# Shaping a nanobody against a thioredoxin family protein

The target is a thioredoxin family protein from Methyloversatilis discipulorum, or possibly one domain of it, and the binder is a nanobody.

Target sequence: MSLTVLCLCAEWCGTCRDFQTSFDEVSARRAADNCRWVDIEVHDELLARLDIEIESLPTLIILDDDGEVRFAGPIAPFLDVAMRLCRTADEGVLLADPDDVLVSRAPALVSALTDG

Starting nanobody: EVQLVESGGGLVQPGGSLRLSCAASGVTFSDNTMGWFRQAPGKGREFVATHEIRNGGYRTNYADSVKGRFTISRDNAGNSVYLQMNSLRAEDTAVYYCLFLTPGSPLTGIPRLYWGQGTQVTVSS

Here is the predicted structure of the unmutated complex.
């Protein structure tokens, strides 16, 4: 199974700057997956167009290879947390709340980022 | 819970100055980020400036559009943030929102982002 894993973050956020090393390790350990660091200020027009509001940082979004959202939301900024979410998504037991606004918008965000 | 109170907005002529203030209450951590975003009618919320207190030091960040004109600072206690806005232009017209971001750590858990009610800045002849 090949996941798409986005980490939404900003340069002005110190927790994000620290977490980037952990996310790089996630990407290295999950080389078959599409792991992408997404700067929310670089992509502010896209996020506004999709009506996406980021409630905190870091925010992780995980889609499976069928395009189902397995996780979307703020996380505690640690390698073990991100790795556990990815493993749980692989096992097919992690389900995102379809009524959550970020969950509903995540497929469009991923599509827009991969089309560029 | 953190609560934020903004003040200092108003009407000013182009080229003028304003100073925004934001006071935070309910703060339980000395390390945190405070700052300002703004939103013009019909547009998304735009980053303006942040002041991060971390490990006994601080870091500031500015949007390119305000560099050299706006200065962010904190009071000595670190519970208030200020935005000095000089050389104001019509495009600076927006509601300015104060933000507060808690640190993320094993002790603090997931970072929390709080917003103020906003204060209107209007730059018009």
């Amino acid at each position: 199974m090949s996941l798409t894993v986005l980490c939404l973050c900003a340069e002005w956020c110190g927790t994000c700057r620290d977490f980037q090393t952990s996310f790089d390790e996630v990407s290295a350990r999950r080389a078959a997956d599409n792991c992408r660091w997404v700067d929310i200020e670089v992509h502010d027009e896209l996020l506004a167009r999709l009506d996406i509001e980021i409630e905190s940082l870091p925010t992780l979004i995980i889609l499976d290879d069928d395009g189902e959202v397995r996780f979307a939301g703020p996380i505690a900024p640690f390698l073990d947390v991100a790795m556990r979410l990815c493993r749980t998504a692989d096992e097919g037991v992690l389900l995102a709340d379809p009524d959550d606004v970020l969950v509903s918008r995540a497929p469009a965000l991923v599509s827009a980022l991969t089309d560029g | 819970e953190v609560q934020l109170v903004e003040s200092g907005g108003g009407l000013v002529q182009p080229g003028g100055s304003l100073r925004l203030s934001c006071a935070a209450s309910g703060v339980t951590f000395s390390d945190n980020t405070m700052g300002w975003f703004r939103q013009a009618p019909g547009k998304g919320r735009e980053f303006v400036a942040t002041h991060e207190i971390r490990n006994g030091g601080y870091r500031t960040n500015y949007a390119d559009s305000v560099k050299g004109r706006f200065t962010i600072s904190r009071d000595n206690a670190g519970n208030s943030v200020y935005l000095q806005m000089n050389s104001l232009r019509a495009e600076d017209t927006a509601v300015y929102y104060c933000l507060f971001l808690t640190p993320g750590s094993p002790l603090t858990g997931i970072p929390r982002l709080y917003w103020g009610q906003g204060t209107q800045v209007t730059v018009s002849s």

The site on the target takes in a loop bearing W12 and C13, the adjoining helix with G14, T15, R17 and D18, and the stretches E53 to L57 and P74 to F78. Numbering runs sequentially along each chain and follows no antibody scheme. Every structure and every verdict on binding here is predicted, and none is measured. Each round makes one swap in the incumbent, the best design so far, and is judged against it.

## The surface facing W12

What happens when the binder's CDR1 takes the swap T33V? Predicted affinity increases greatly. Threonine only grazes the target's W12, whereas valine packs against it. The two side chains have nearly the same branched shape, but valine has a methyl in place of the hydroxyl, which probably makes it a better neighbour for the largely nonpolar indole ring. The V33 design becomes the incumbent.

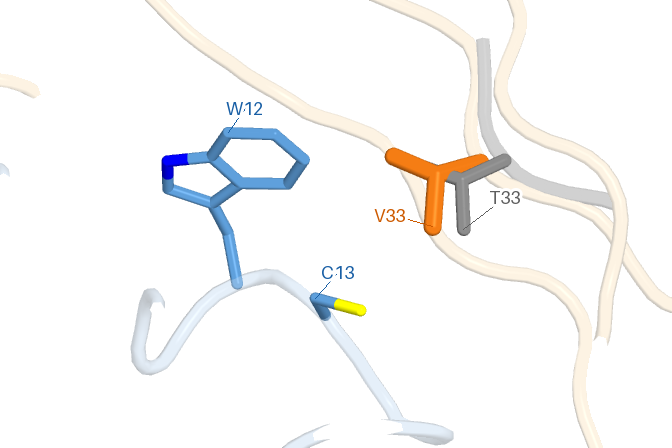
Close-up of T33V beside the target's W12 and C13, with the old side chain in gray, the new one in orange and target residues in blue. The close-ups each come from a single predicted structure, whose polar contacts are dashed; the description keeps to bonds found in a majority of the models.

And what does L99F do, at the base of CDR3? It brings a steep decrease in predicted affinity. Leucine rests against the target's W12, while the phenylalanine variant cannot be placed on the target with confidence. Aromatic rings often pair well, but this one may be too broad and rigid for the space. L99 stays.

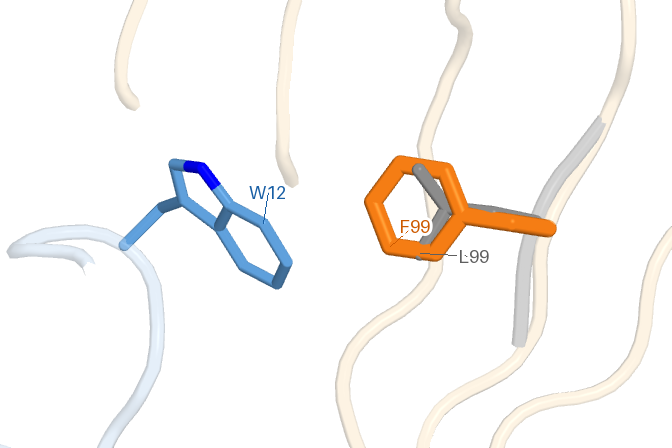
The L99F variant laid onto the earlier design's pose, next to the target's W12.

## CDR3 and the target's loops

How does I110F fare, further along CDR3? Predicted affinity decreases sharply. Isoleucine lies across the target's P74, I75 and A76. Phenylalanine keeps P74 and I75 but loses A76, and the binder's neighbouring P111 comes away from the target's P58. The ring seems to fit this nonpolar patch less well and to disturb the loop beside it, so I110 is kept.

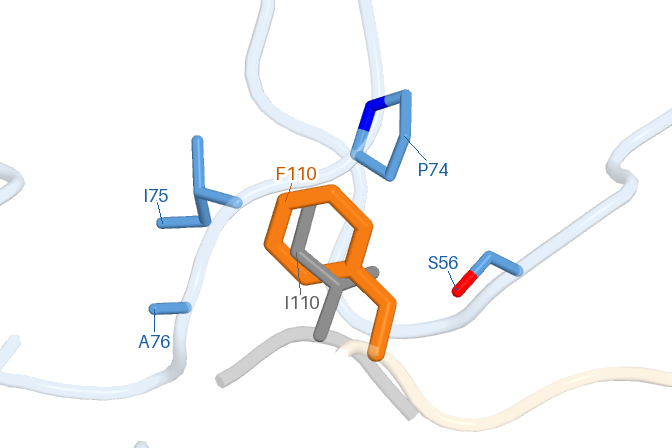
Close-up of I110F with the target's S56, P74, I75 and A76.

What follows from R112A in the same loop? The result is a large decrease in predicted affinity. The arginine merely brushes the target's S56, yet with alanine no reliable pose emerges. So slight a contact does not explain the loss. The arginine may help hold CDR3 in shape, and it remains in the incumbent.

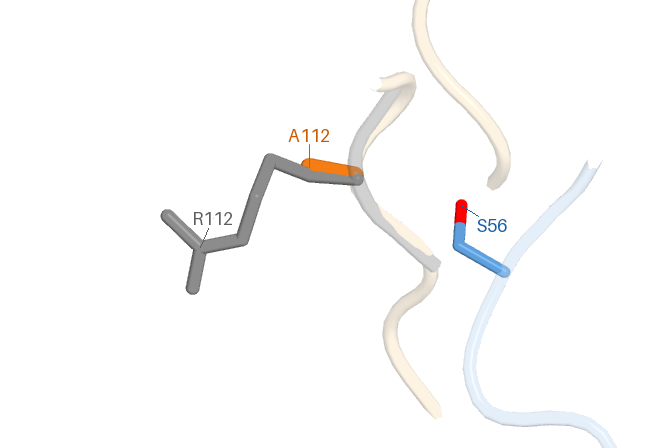
The R112A variant laid onto the earlier design's pose, near the target's S56.

What does the prediction make of G109S? Predicted affinity decreases by a wide margin. The binder's glycine sits at the fringe of the target's A76 and P77, and the serine variant has no dependable placement. Glycine can adopt backbone angles that other residues find costly, so the loop may need that freedom, or may simply lack room here. The swap is dropped.

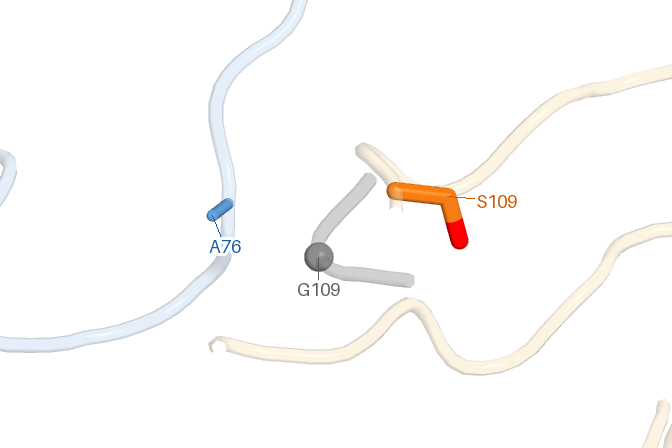
Close-up of G109S near the target's A76.

## CDR2 at the helix, and the patches on either side

Where does R54Q in CDR2 leave the design? Its predicted affinity decreases, plainly but not drastically. Arginine packs against the target's G14 and forms a salt bridge with D18, although it also sits near the like charge of R17. Glutamine removes that repulsion and hydrogen bonds to both R17 and D18. It looks a fair trade, but the salt bridge and packing are apparently worth more, and R54 holds its place.

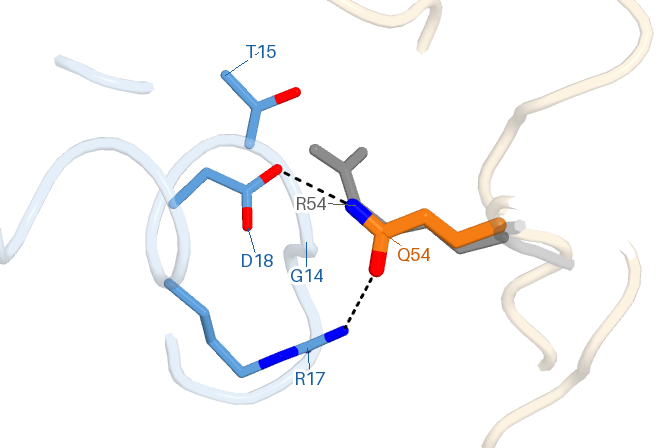
Close-up of R54Q with the target's G14, T15, R17 and D18.

Back in CDR3, what comes of G109W? There is a heavy decrease in predicted affinity. Where glycine just skims the target's A76 and P77, tryptophan leaves the complex without a trustworthy pose. A small polar side chain and a large aromatic one both do badly here, which suggests that the position favors having no side chain at all. G109 stays.

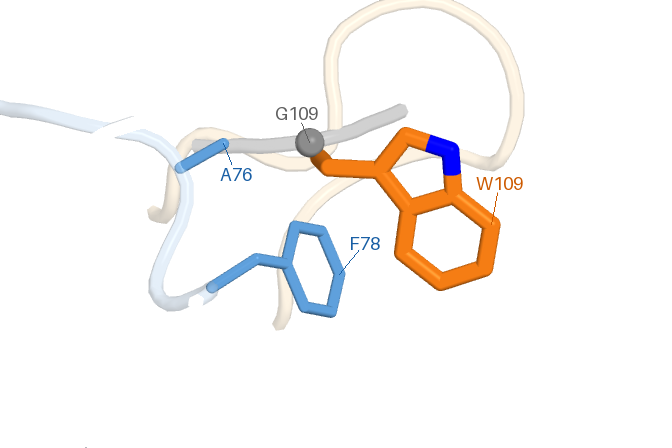
Close-up of G109W with the target's A76 and F78.

How does the binder respond to V33A in CDR1? Predicted affinity decreases markedly. Valine's packing on the target's W12 gives way to a complex that cannot be modelled with confidence. Taken with the threonine result, this suggests that being nonpolar is not enough, and that the side chain also needs the bulk to fill its space. Valine is retained.

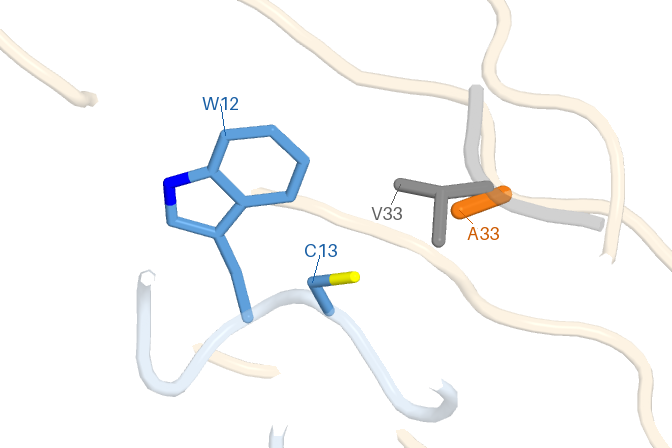
Close-up of V33A beside the target's W12 and C13.

What about T50L, at the start of CDR2? This swap decreases predicted affinity severely. Threonine already packs on the target's W12, and the leucine variant finds no convincing pose. Leucine is greasier but also longer, so it may crowd the tryptophan, and the threonine's hydroxyl could have a role of its own. The incumbent keeps T50.

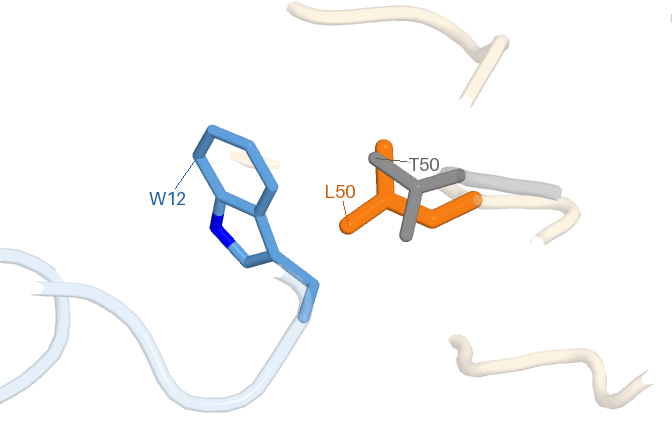
Close-up of T50L next to the target's W12.

## CDR3 along the target's T15 and E55 to P58

What is the effect of L113E, late in CDR3? Predicted affinity is essentially unchanged. Leucine packs against the target's E55, while glutamate makes no consistent contact with the target, and the binder adopts a different pose. A negative charge beside E55 would be expected to repel, which might account for the shift. Because the pose changes, the tie does not show that the two residues are interchangeable. The incumbent stands.

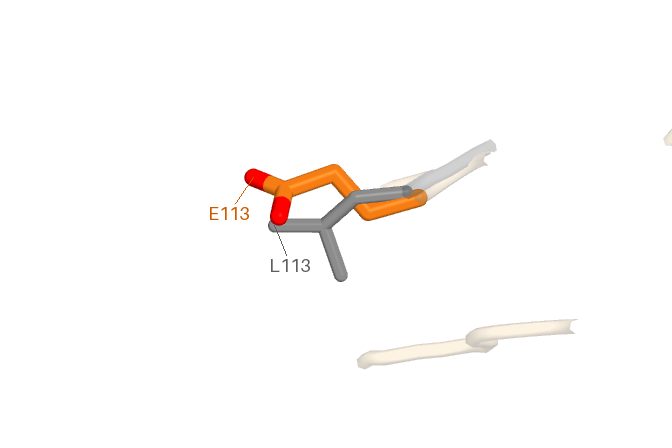
Close-up of L113E with the old binder laid onto the new pose, where no target residue is close enough to be drawn.

Earlier in the loop, how does P103I turn out? Predicted affinity clearly decreases. Proline and isoleucine alike make only glancing contact with the target's T15, and the binder's P111 even gains packing on T15. The contacts therefore do not account for the result. Proline's ring may stiffen the loop in a useful way, and P103 is kept.

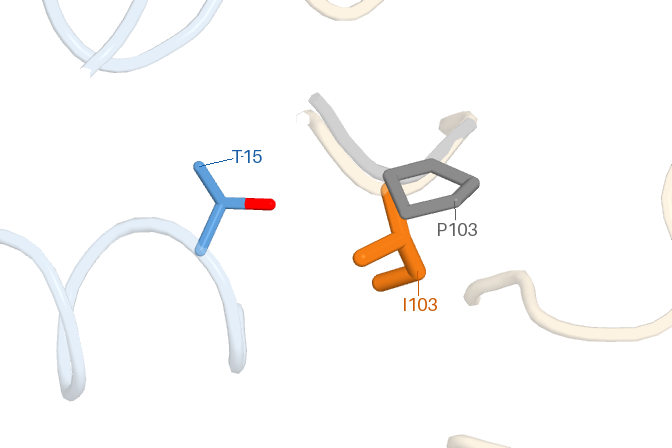
Close-up of P103I near the target's T15.

What does I110W bring? It brings a large decrease in predicted affinity. Isoleucine's spread over the target's P74, I75 and A76 is replaced by an uncertain pose. With phenylalanine also doing poorly, the likely reading is that this patch suits a compact aliphatic side chain better than a flat ring. I110 again stays.

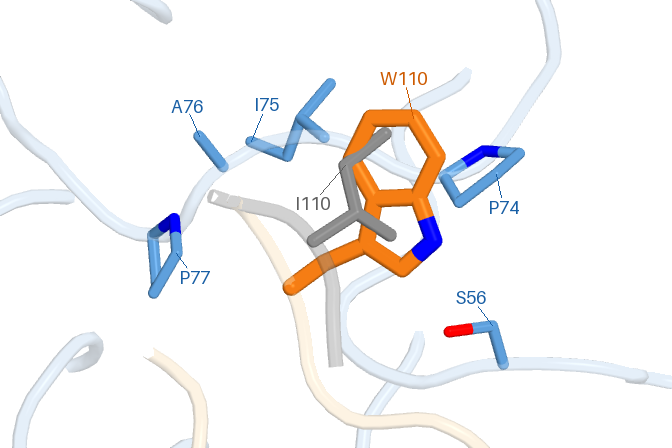
Close-up of I110W with the target's S56 and P74 to P77.

Next door, what happens with P111M? Predicted affinity increases. Proline makes a backbone hydrogen bond to the target's S56 and packs on P58. Methionine instead packs on T15 and forms a backbone-to-backbone hydrogen bond with L57. The binder's L113 also gains backbone pairing with the target's E55 and packing on L57, though V33 loses its packing on W12.

Unlike proline, methionine has a backbone NH and few constraints on its backbone angles. That plausibly lets this part of CDR3 lie along the target like a short strand. The T33V/P111M design is the new incumbent.

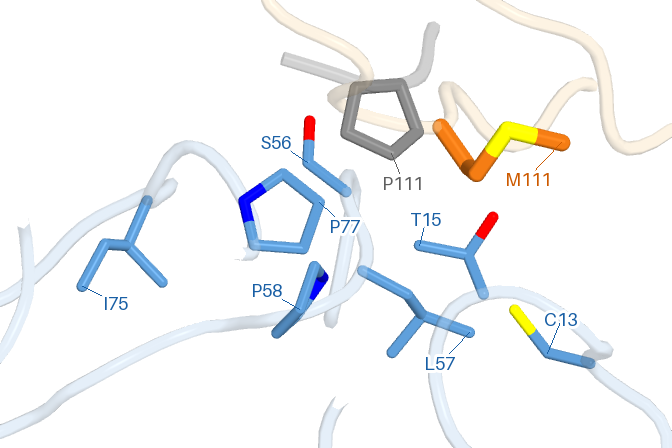
Close-up of P111M among target residues including T15, S56, L57 and P58.

On that background, how does L113I do? An increase in predicted affinity follows. Both residues pair through the backbone with the target's E55 and pack on E55 and L57. Isoleucine gives up the contact with S56, while the binder's framework W115 gains a hydrogen bond to the target's E53. Isoleucine branches close to the backbone and favors extended conformations, so it may steady the pairing in this pose. The swap is carried forward.

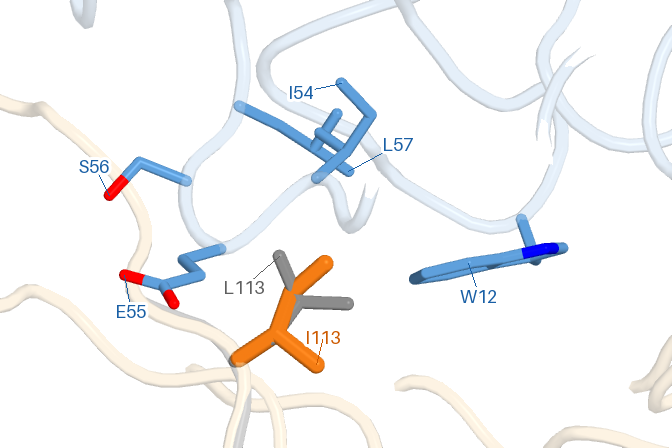
Close-up of L113I with the target's W12 and I54 to L57.

And what is the verdict on M111Y? Predicted affinity decreases steeply. Tyrosine keeps methionine's packing on the target's T15 and its backbone bond with L57, but elsewhere the binder's R59 loses its salt bridge with the target's E11. The local contacts do not explain the drop. Perhaps the stiff ring nudges the whole binder where a flexible methionine can adapt. M111 remains.

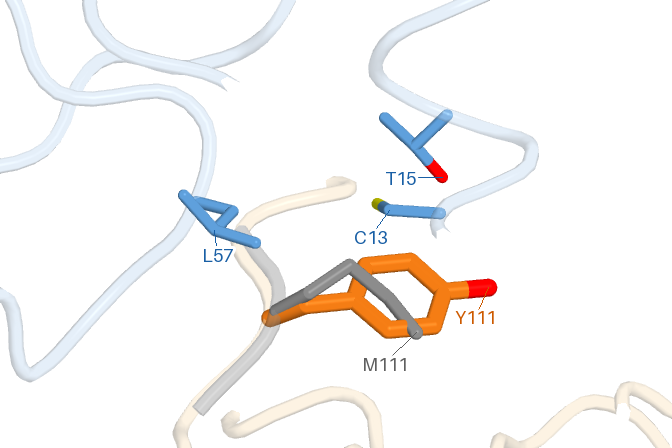
Close-up of M111Y with the target's C13, T15 and L57.

## The whole interface

The best design overall is T33V/P111M/L113I. Its predicted affinity is far higher than that of the starting nanobody, and its interface is modelled with confidence.

Final nanobody: EVQLVESGGGLVQPGGSLRLSCAASGVTFSDNVMGWFRQAPGKGREFVATHEIRNGGYRTNYADSVKGRFTISRDNAGNSVYLQMNSLRAEDTAVYYCLFLTPGSPLTGIMRIYWGQGTQVTVSS

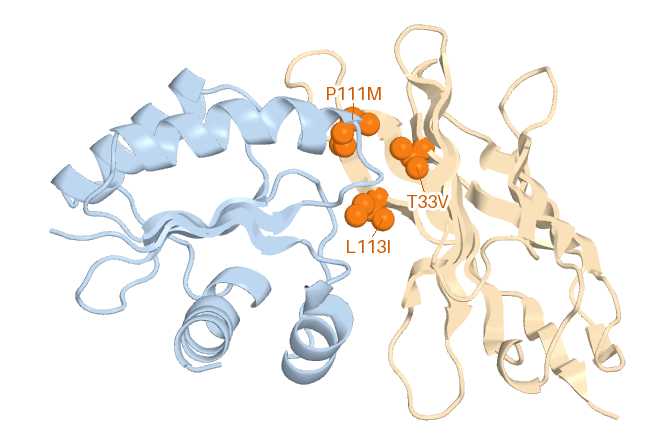
The whole final complex, with the target in pale blue, the binder in pale orange and the side chains that differ from the start as orange spheres.

What does this target want from a binder? The predictions favor a close, mostly nonpolar enclosure for its W12, made by the binder's F37, F47, T50, L99 and L101, and they disfavor the bulkier replacements tried at 50 and 99. Valine is the preferred residue at 33, although its direct packing on W12 does not persist in the final model.

Around that enclosure, the modelled interface pairs opposite charges: the binder's E52 with the target's R17, R54 with D18, R59 with E11 and R45 with E53. Of these only R54 is tested, and its charge is favored over a neutral amide.

In CDR3, the predictions favor isoleucine at 110 against the target's P74 to A76, a flexible methionine at 111 against T15, and a branched isoleucine at 113, with the backbones of 111 and 113 bonded to the target's L57 and E55. They argue against aromatic rings at 110 and 111. They also favor keeping P103, G109 and R112, which hardly touch the target but may give the loop its shape.